Side-chain swaps in a minibinder against a mycobacterial YbjN domain protein

The binder covers a surface of strands and flanking loops on the YbjN domain-containing protein of Mycobacterium kubicae, where aromatic side chains lie among arginines, and it reaches the tail of the target chain. All structures and outcomes here come from modelling and have not been checked by experiment.

Target sequence, possibly one domain of the protein: MGEPLTTELIERYLHSRGRRYFRGQHDGEFFFVVNCGRPRMHVHLGIPGPHSDTLTLRATPASFYPVADAGTLSNRVAEWNKHNGELAAVVHGSSDPQRIGVTVSASHWVGERVRFEDFGEFVDRALGAAVELFSGLAPSDELPTQSLLQAG

Starting binder, 71 residues: ETIKAVILRIKKSPPYVRFRFKDENDNIVIIELDNGKLSVYTESGDPLEFDPYIVYSSDGTYYQLFLEIRQ

A model of the two together, with the target as the first chain:
């Protein structure tokens, strides 16, 4: 019962949820956006090789936060992590020293076979938990910062 | 309006990189970084709107660049 973790399974999942996406440079990578109000969330799903038994997920809000909020963010992230055991949220720097970010990640072992419904339930739950975290953070700056690349 | 995103890992040097991505319909989007200038366009050369969104690595030698691309 169940099926192997494959790119086809992930694409069926994404299509079943009506998601538009890009395939990555490497097989097994997928990128999409979850738009559930503020903020938008960038998601990466991956099947790292060689065993194809593990799903990776990374979710990043399309927002940065003032560095002065680091303490508050760290406290919220630590509390969120207590209640979201297979996920990990971290506060991290950005290319702007006055701004910090938050990223949720997971490395989820599924073994040789997974039921499509169980796969979908996990991803849906992970995305929902990430949205909950990101929606609860302080109002954020949206800084599409193309100039930071040029300042190099 | 459809918004999609990609994540790039970019060394600070050398200054030129070009990526090709396929969407769910096999449409190709090209992302070019040339001396710090980003360009995003279709395979036919039509420019696309995008928003860059940068997170750098812990050691400072790479940037992770998140792009939202509008079609």
């Amino acid at each position: 019962m169940g099926e192997p973790l494959t790119t086809e399974l992930i694409e069926r999942y994404l299509h079943s949820r009506g998601r538009r996406y890009f395939r990555g440079q490497h097989d097994g990578e997928f990128f999409f956006v979850v738009n559930c109000g503020r903020p938008r969330m960038h998601v990466h799903l991956g099947i790292p090789g060689p065993h194809s038994d593990t799903l990776t997920l990374r979710a990043t809000p399309a927002s940065f936060y003032p560095v002065a909020d680091a303490g508050t963010l760290s406290n919220r992230v630590a509390e969120w992590n207590k209640h979201n055991g297979e996920l990990a949220a971290v506060v991290h720097g950005s290319s702007d020293p006055q701004r910090i970010g938050v990223t949720v990640s997971a490395s989820h072992w599924v073994g040789e076979r997974v039921r499509f419904e169980d796969f979908g339930e996990f991803v849906d739950r992970a995305l929902g938990a990430a949205v909950e975290l990101f929606s609860g953070l302080a109002p954020s700056d949206e800084l599409p910062t193309q100039s930071l690349l040029q300042a190099g | 309006e459809t918004i999609k995103a990609v994540i790039l890992r970019i060394k600070k040097s050398p200054p030129y990189v070009r990526f090709r991505f396929k969407d769910e319909n096999d449409n190709i989007v090209i992302i070019e970084l040339d001396n710090g200038k980003l360009s995003v366009y279709t395979e036919s050369g039509d420019p696309l709107e995008f928003d860059p969104y940068i997170v750098y690595s812990s050691d400072g030698t790479y940037y992770q660049l998140f792009l939202e691309i509008r079609q």

Swaps always refer to binder residues. Each mutant was built from and compared with the reference, the best design up to that point.

1. P52L/L65N was predicted to be severely damaging, and the starting design remained the reference. Binder P52 had rested against target P144, while L65 only grazed target L149. The mutant could not be placed reliably on the target. Losing a rigid proline or replacing a hydrophobic strand residue with asparagine may have unsettled the binder, but the two effects cannot be separated.

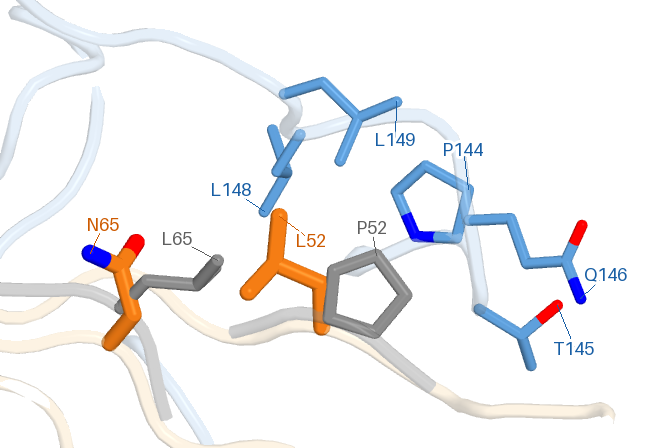
P52L/L65N near target P144, Q146 and L149, with old side chains in gray, new ones in orange and target residues in blue. Here and below, any dashes link polar atoms that lie close in one sampled model; only those that persist from model to model count as bonds in the text.

2. V55I/I69V gave a large predicted loss and was dropped. Binder V55 had leaned on target F64, and I69 on target F22. One swap added a methyl-sized piece and the other removed one, yet the model found no dependable binding position. At least one of these positions may need a closely fitted side chain.

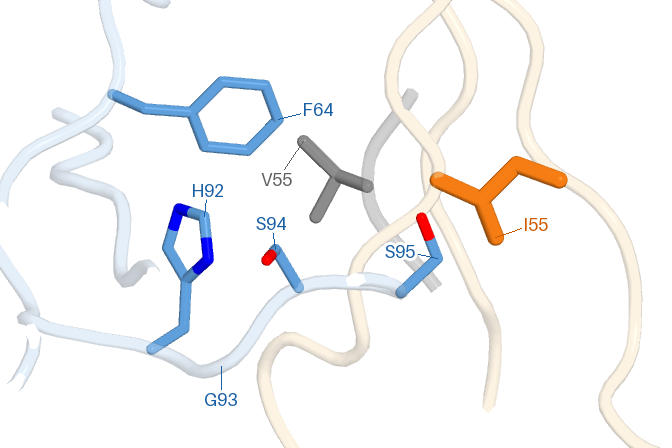
V55I beside target F64, H92 and G93.

3. I7E/K22T outperformed the reference in silico and took its place. Binder E7 kept the contact that isoleucine had made with target F31 and added a salt bridge to target R58. T22 preserved the backbone hydrogen bonding to target R23, and binder Y53 gained a hydrogen bond to target H42. Adding an acid and removing a lysine plausibly suited this arginine-rich surface, though neither swap was tested alone.

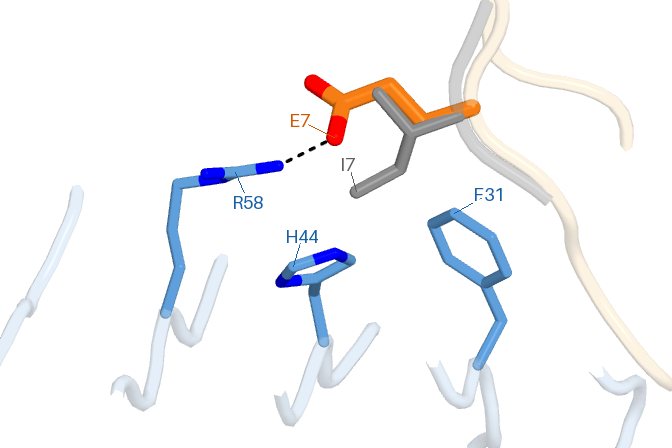
I7E with target F31, H44 and R58.

4. D23F/E24Q underperformed badly in silico and was not kept. Binder D23 had lain against target F22 and hydrogen-bonded to the backbone of target R23, while E24 met target R20 and hydrogen-bonded to the backbone of target Y21. No trustworthy complex emerged for the mutant. Removing both acids beside an arginine-bearing loop is a possible cause, as is the bulk of phenylalanine.

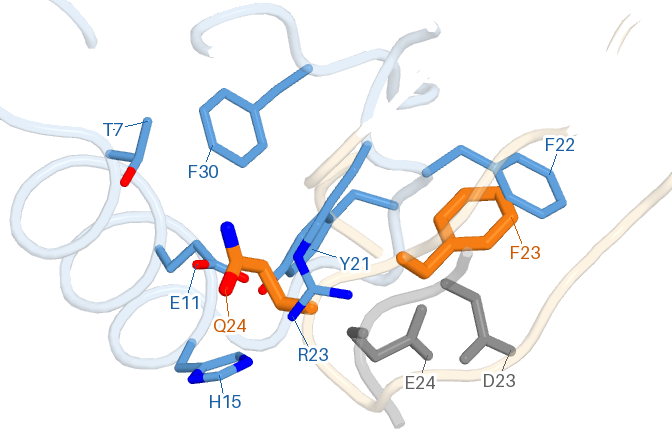
D23F/E24Q laid onto the earlier design's pose, near target H15, Y21, F22 and R23.

5. E7W/T22M brought a predicted loss, leaving the reference unchanged. Binder W7 spread across target F31, H44, R58 and T60, but could not form glutamate's salt bridge. M22 retained the backbone pairing with target R23 and also leaned against that residue. The broader contact apparently did not repay the lost charge pair, although methionine may share the responsibility.

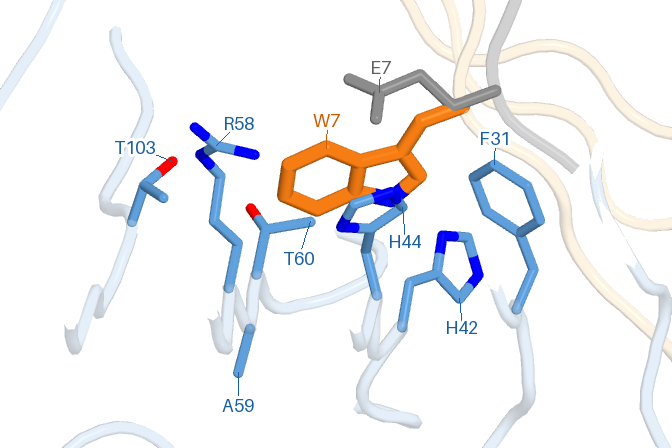
E7W among target F31, H44, R58 and T60.

6. V29L was predicted to be highly damaging and was discarded. Binder V29 had touched target F22, and with leucine there the binding position became uncertain. Leucine is longer and lacks the branch near the backbone that suits valine to a strand, so it may have crowded the aromatic ring or disturbed the binder's own sheet.

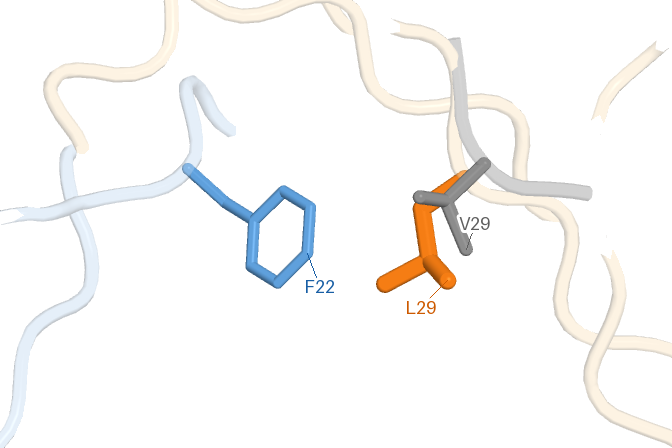
V29L laid onto the earlier design's pose, next to target F22.

7. Q64R/F66V was predicted to be advantageous and became the reference. Binder Q64 had made no lasting contact, whereas R64 lay against target R58 despite their shared positive charge. Arginines can stack their flat ends, and the nearby binder E7 may have softened the repulsion. V66 settled against target H42, which F66 had only brushed in the previous reference. Some contacts disappeared, including the hydrogen bond from binder Y53 to target H42. This mutant alone could not apportion the credit.

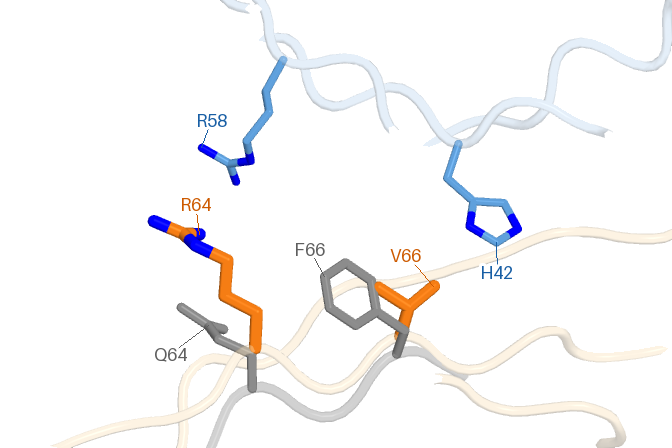
Q64R/F66V facing target R58 and H42.

8. Y56E produced a predicted gain and was carried forward. Binder Y56 had rested on target S94, while E56 only skimmed target G93 and S94. Elsewhere, binder V6 met target F31, F21 met target Q25, and T22 gained a hydrogen bond to target R23. Removing the ring may have let the binder seat better, or the added negative charge may have helped; the local contacts do not decide it.

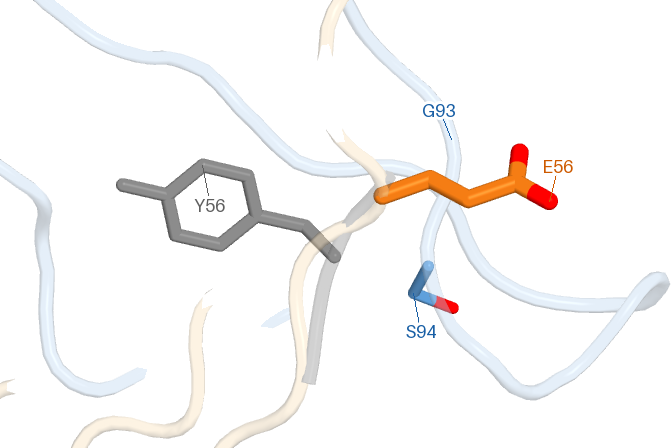
Y56E near target G93 and S94, with the old binder laid onto the new pose.

9. With D51T came a predicted gain, and this mutant became the reference. Neither residue had a steady contact with the target. Binder V6 even lost its contact with target F31, and binder L38 its backbone hydrogen bonds to target Q150 and G152, so the contacts do not explain the result. Threonine favors strands more than aspartate does and may have steadied the binder's fifth strand.

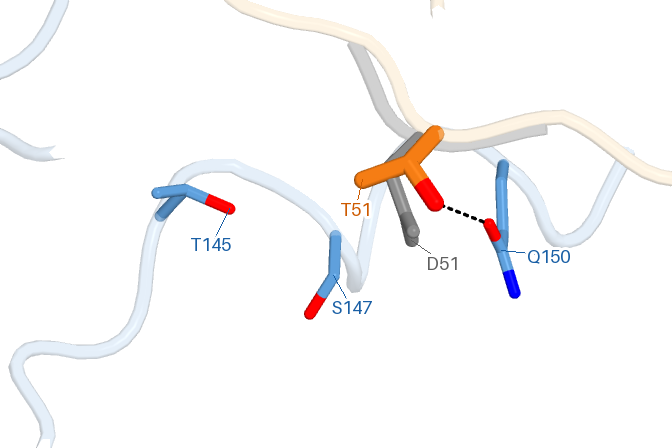
D51T with target T145, S147 and Q150.

10. R64Q caused a large predicted loss, so arginine stayed. Glutamine hardly reached target R58, against which binder R64 had lain, and binder F21 lost touch with target Q25. This reversal isolated one half of mutant 7 and showed that R64 mattered in the current reference, probably through its contact with the target arginine. It did not establish what V66 contributed.

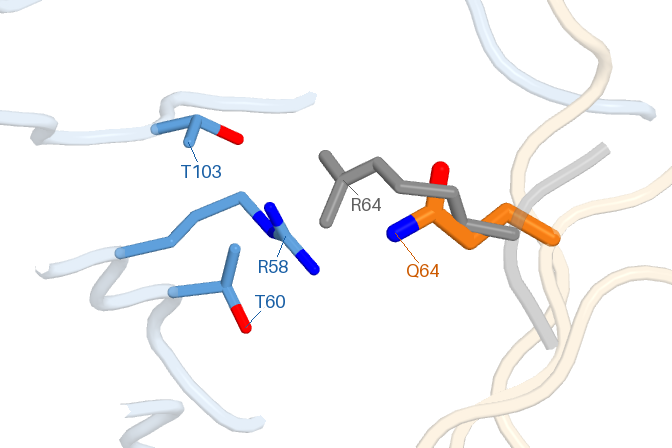
R64Q near target R58, T60 and T103.

11. S39T was predicted to be tolerated, with essentially no change, and the reference kept its serine. Neither side chain engaged the target consistently. An extra methyl group on a small polar residue evidently made little difference at this position in the binder's fourth strand.

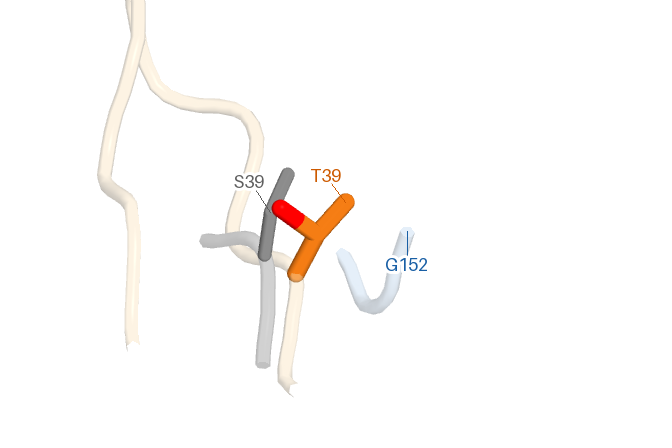
S39T with target G152.

12. A5I fell far below the reference in silico and was set aside. Binder A5 had sat just within reach of target F22, F31, F32, V33 and H42, and the mutant had no credible docked position. Light contacts on so many sides suggest an enclosed space that accommodates a methyl group but leaves no room for isoleucine.

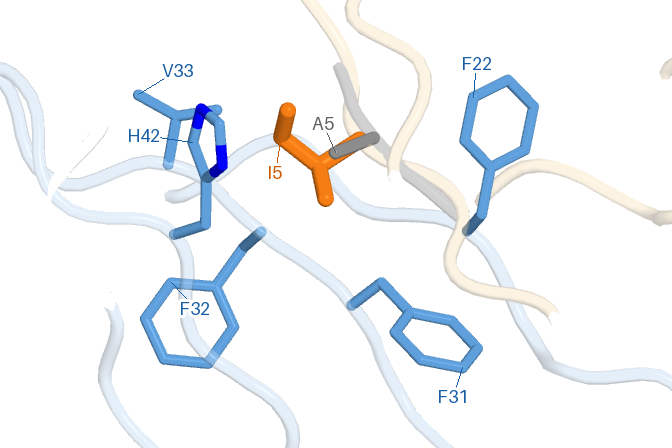
A5I surrounded by target F22, F31, F32, V33 and H42.

13. For E68D the predicted loss was large, and glutamate was retained. Binder D68 still formed the salt bridge to target R40 and the hydrogen bond to target H42, but no longer lay closely against R40. Binder R20, F21 and R64 also lost contacts with target Q25, F22 and R58, respectively. The shorter acid may have reached its partners only at the expense of the fit elsewhere.

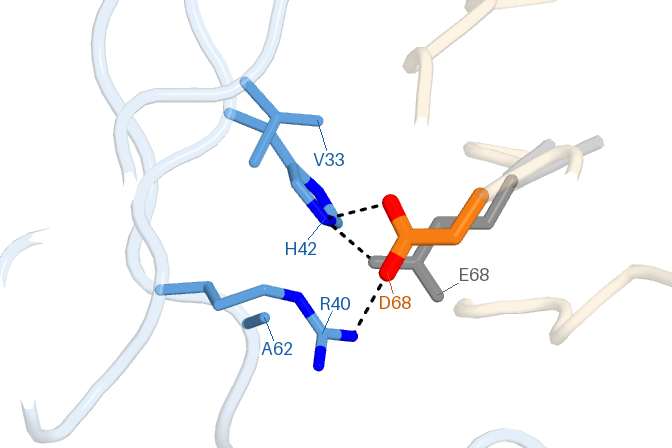
E68D with target V33, R40, H42 and A62.

14. D23R/N25Y was predicted to be very damaging and went no further. Binder D23 had engaged target F22 and the backbone of R23, while N25 was only in glancing contact with target R20. The model could not settle on a placement for the mutant. As in mutant 4, a larger, non-acidic residue replaced D23, which suggests a need for a small acid there, but both mutants carried a second swap.

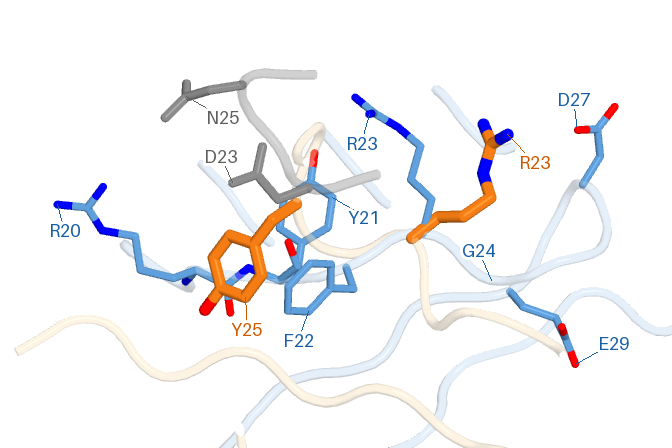
D23R/N25Y laid onto the earlier design's pose, beside target R20, Y21, F22 and R23.

15. T51S underperformed in silico, and threonine remained. Serine likewise made no steady target contact, and the new contacts of binder V6 with target F31 and of Y53 with target L143 do not account for a loss. Threonine's advantage over both serine and aspartate fits the idea that its branched side chain supports the strand.

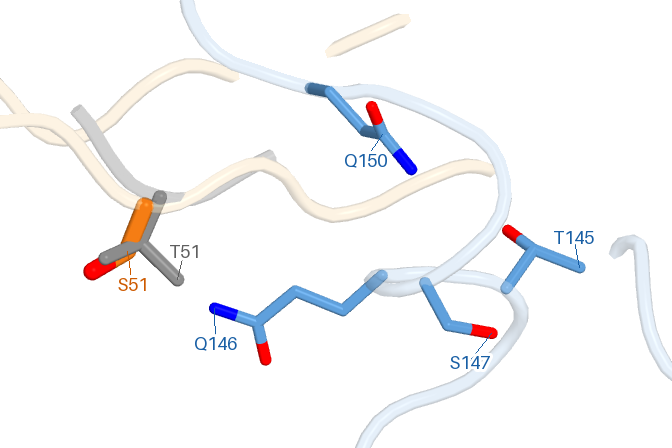
T51S near target T145, Q146, S147 and Q150.

16. Y53K led to a heavy predicted loss and was not adopted. Binder Y53 had hydrogen-bonded to target R40 and nestled against target H42, A62 and F64. Lysine kept the H42 and F64 contacts and found the backbone of target P61, but lost R40 and A62. The binder shifted, and its F21 left target Q25. A flexible, positive chain was probably a poor substitute for a broad ring whose hydroxyl could engage the arginine.

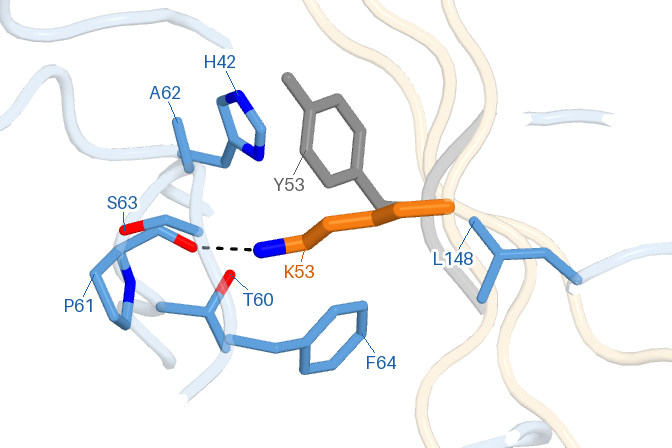
Y53K among target H42, P61, A62 and F64.

17. K4R was predicted to be advantageous and became the reference. Like lysine, binder R4 lay along target R20, Y21 and F22, though its charge now came close to that of R20. Binder V6 also regained target F31. Arginine's flat end may fit against these aromatic and arginine side chains well enough to outweigh the repulsion.

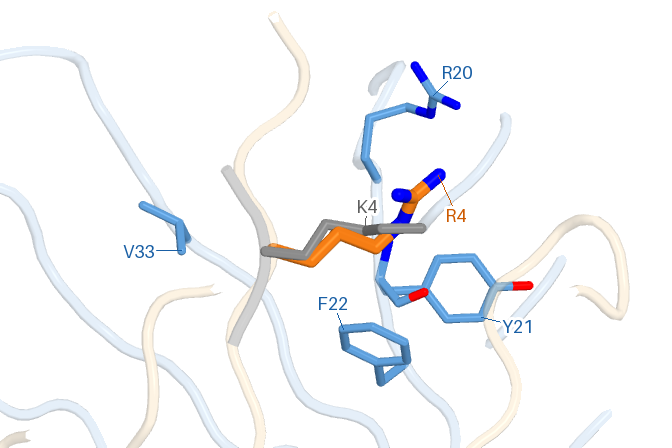
K4R beside target R20, Y21 and F22.

18. K37R/L38F resulted in a predicted loss, and the reference stood. Binder R37 made firmer contact with target Q150 than lysine had, while F38 kept the contact with target L149 and added backbone hydrogen bonding to target G152. However, binder E56 lost the backbone pairing and contact it had by then with target G93, and R64 left target R58. A closer hold on the tail may have cost the fit elsewhere, with neither swap singled out.

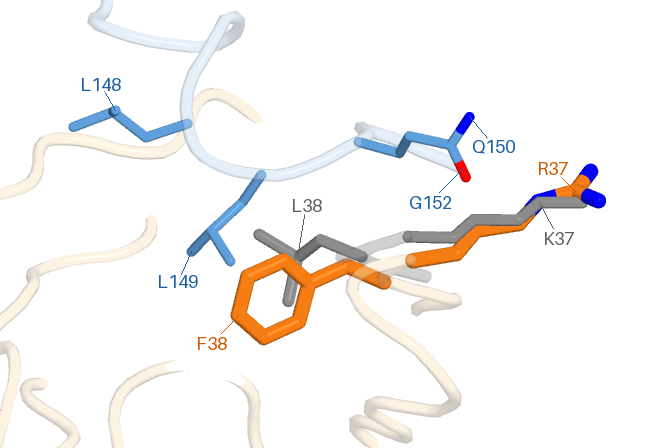
K37R/L38F with target L148, L149, Q150 and G152.

The best design overall was mutant 17, which carried K4R/I7E/K22T/D51T/Y56E/Q64R/F66V. It far outperformed the starting design in silico, and its interface was modelled with confidence.

Final sequence: ETIRAVELRIKKSPPYVRFRFTDENDNIVIIELDNGKLSVYTESGDPLEFTPYIVESSDGTYYRLVLEIRQ

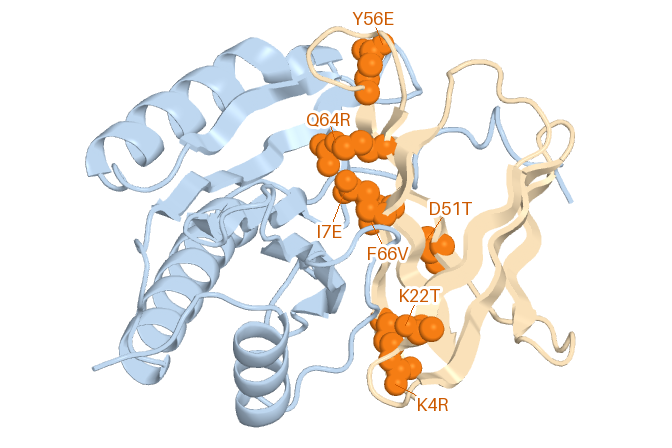
The final complex, with the target in pale blue, the binder in pale orange and side chains that differ from the start as orange spheres.

For this target, the predictions favor a close fit around its F22 and F31, with a very small side chain at binder position 5 and valine at 29. Binder V6, F21 and I69 complete that hydrophobic contact. Around target R40, H42 and F64, they favor tyrosine at binder 53 and the full reach of glutamate at 68, with V55 and V66 alongside. Binder positions 22 to 24 followed the backbone of the target's Y21–R23 loop, and the models support keeping the acids D23 and E24 there, although the evidence came from paired swaps.

Near target R58, the predictions favor arginine at binder 64 and, less certainly, glutamate at 7. Arginine was also preferred at binder 4, beside target R20, so neighboring like charges need not rule out a swap. Glutamate was favored over tyrosine at binder 56, and threonine at 51 despite its lack of target contact. The modelled results argue against enlarging binder positions 5 or 29, shortening E68, replacing Y53 with lysine, or adding bulk merely to touch more of the target.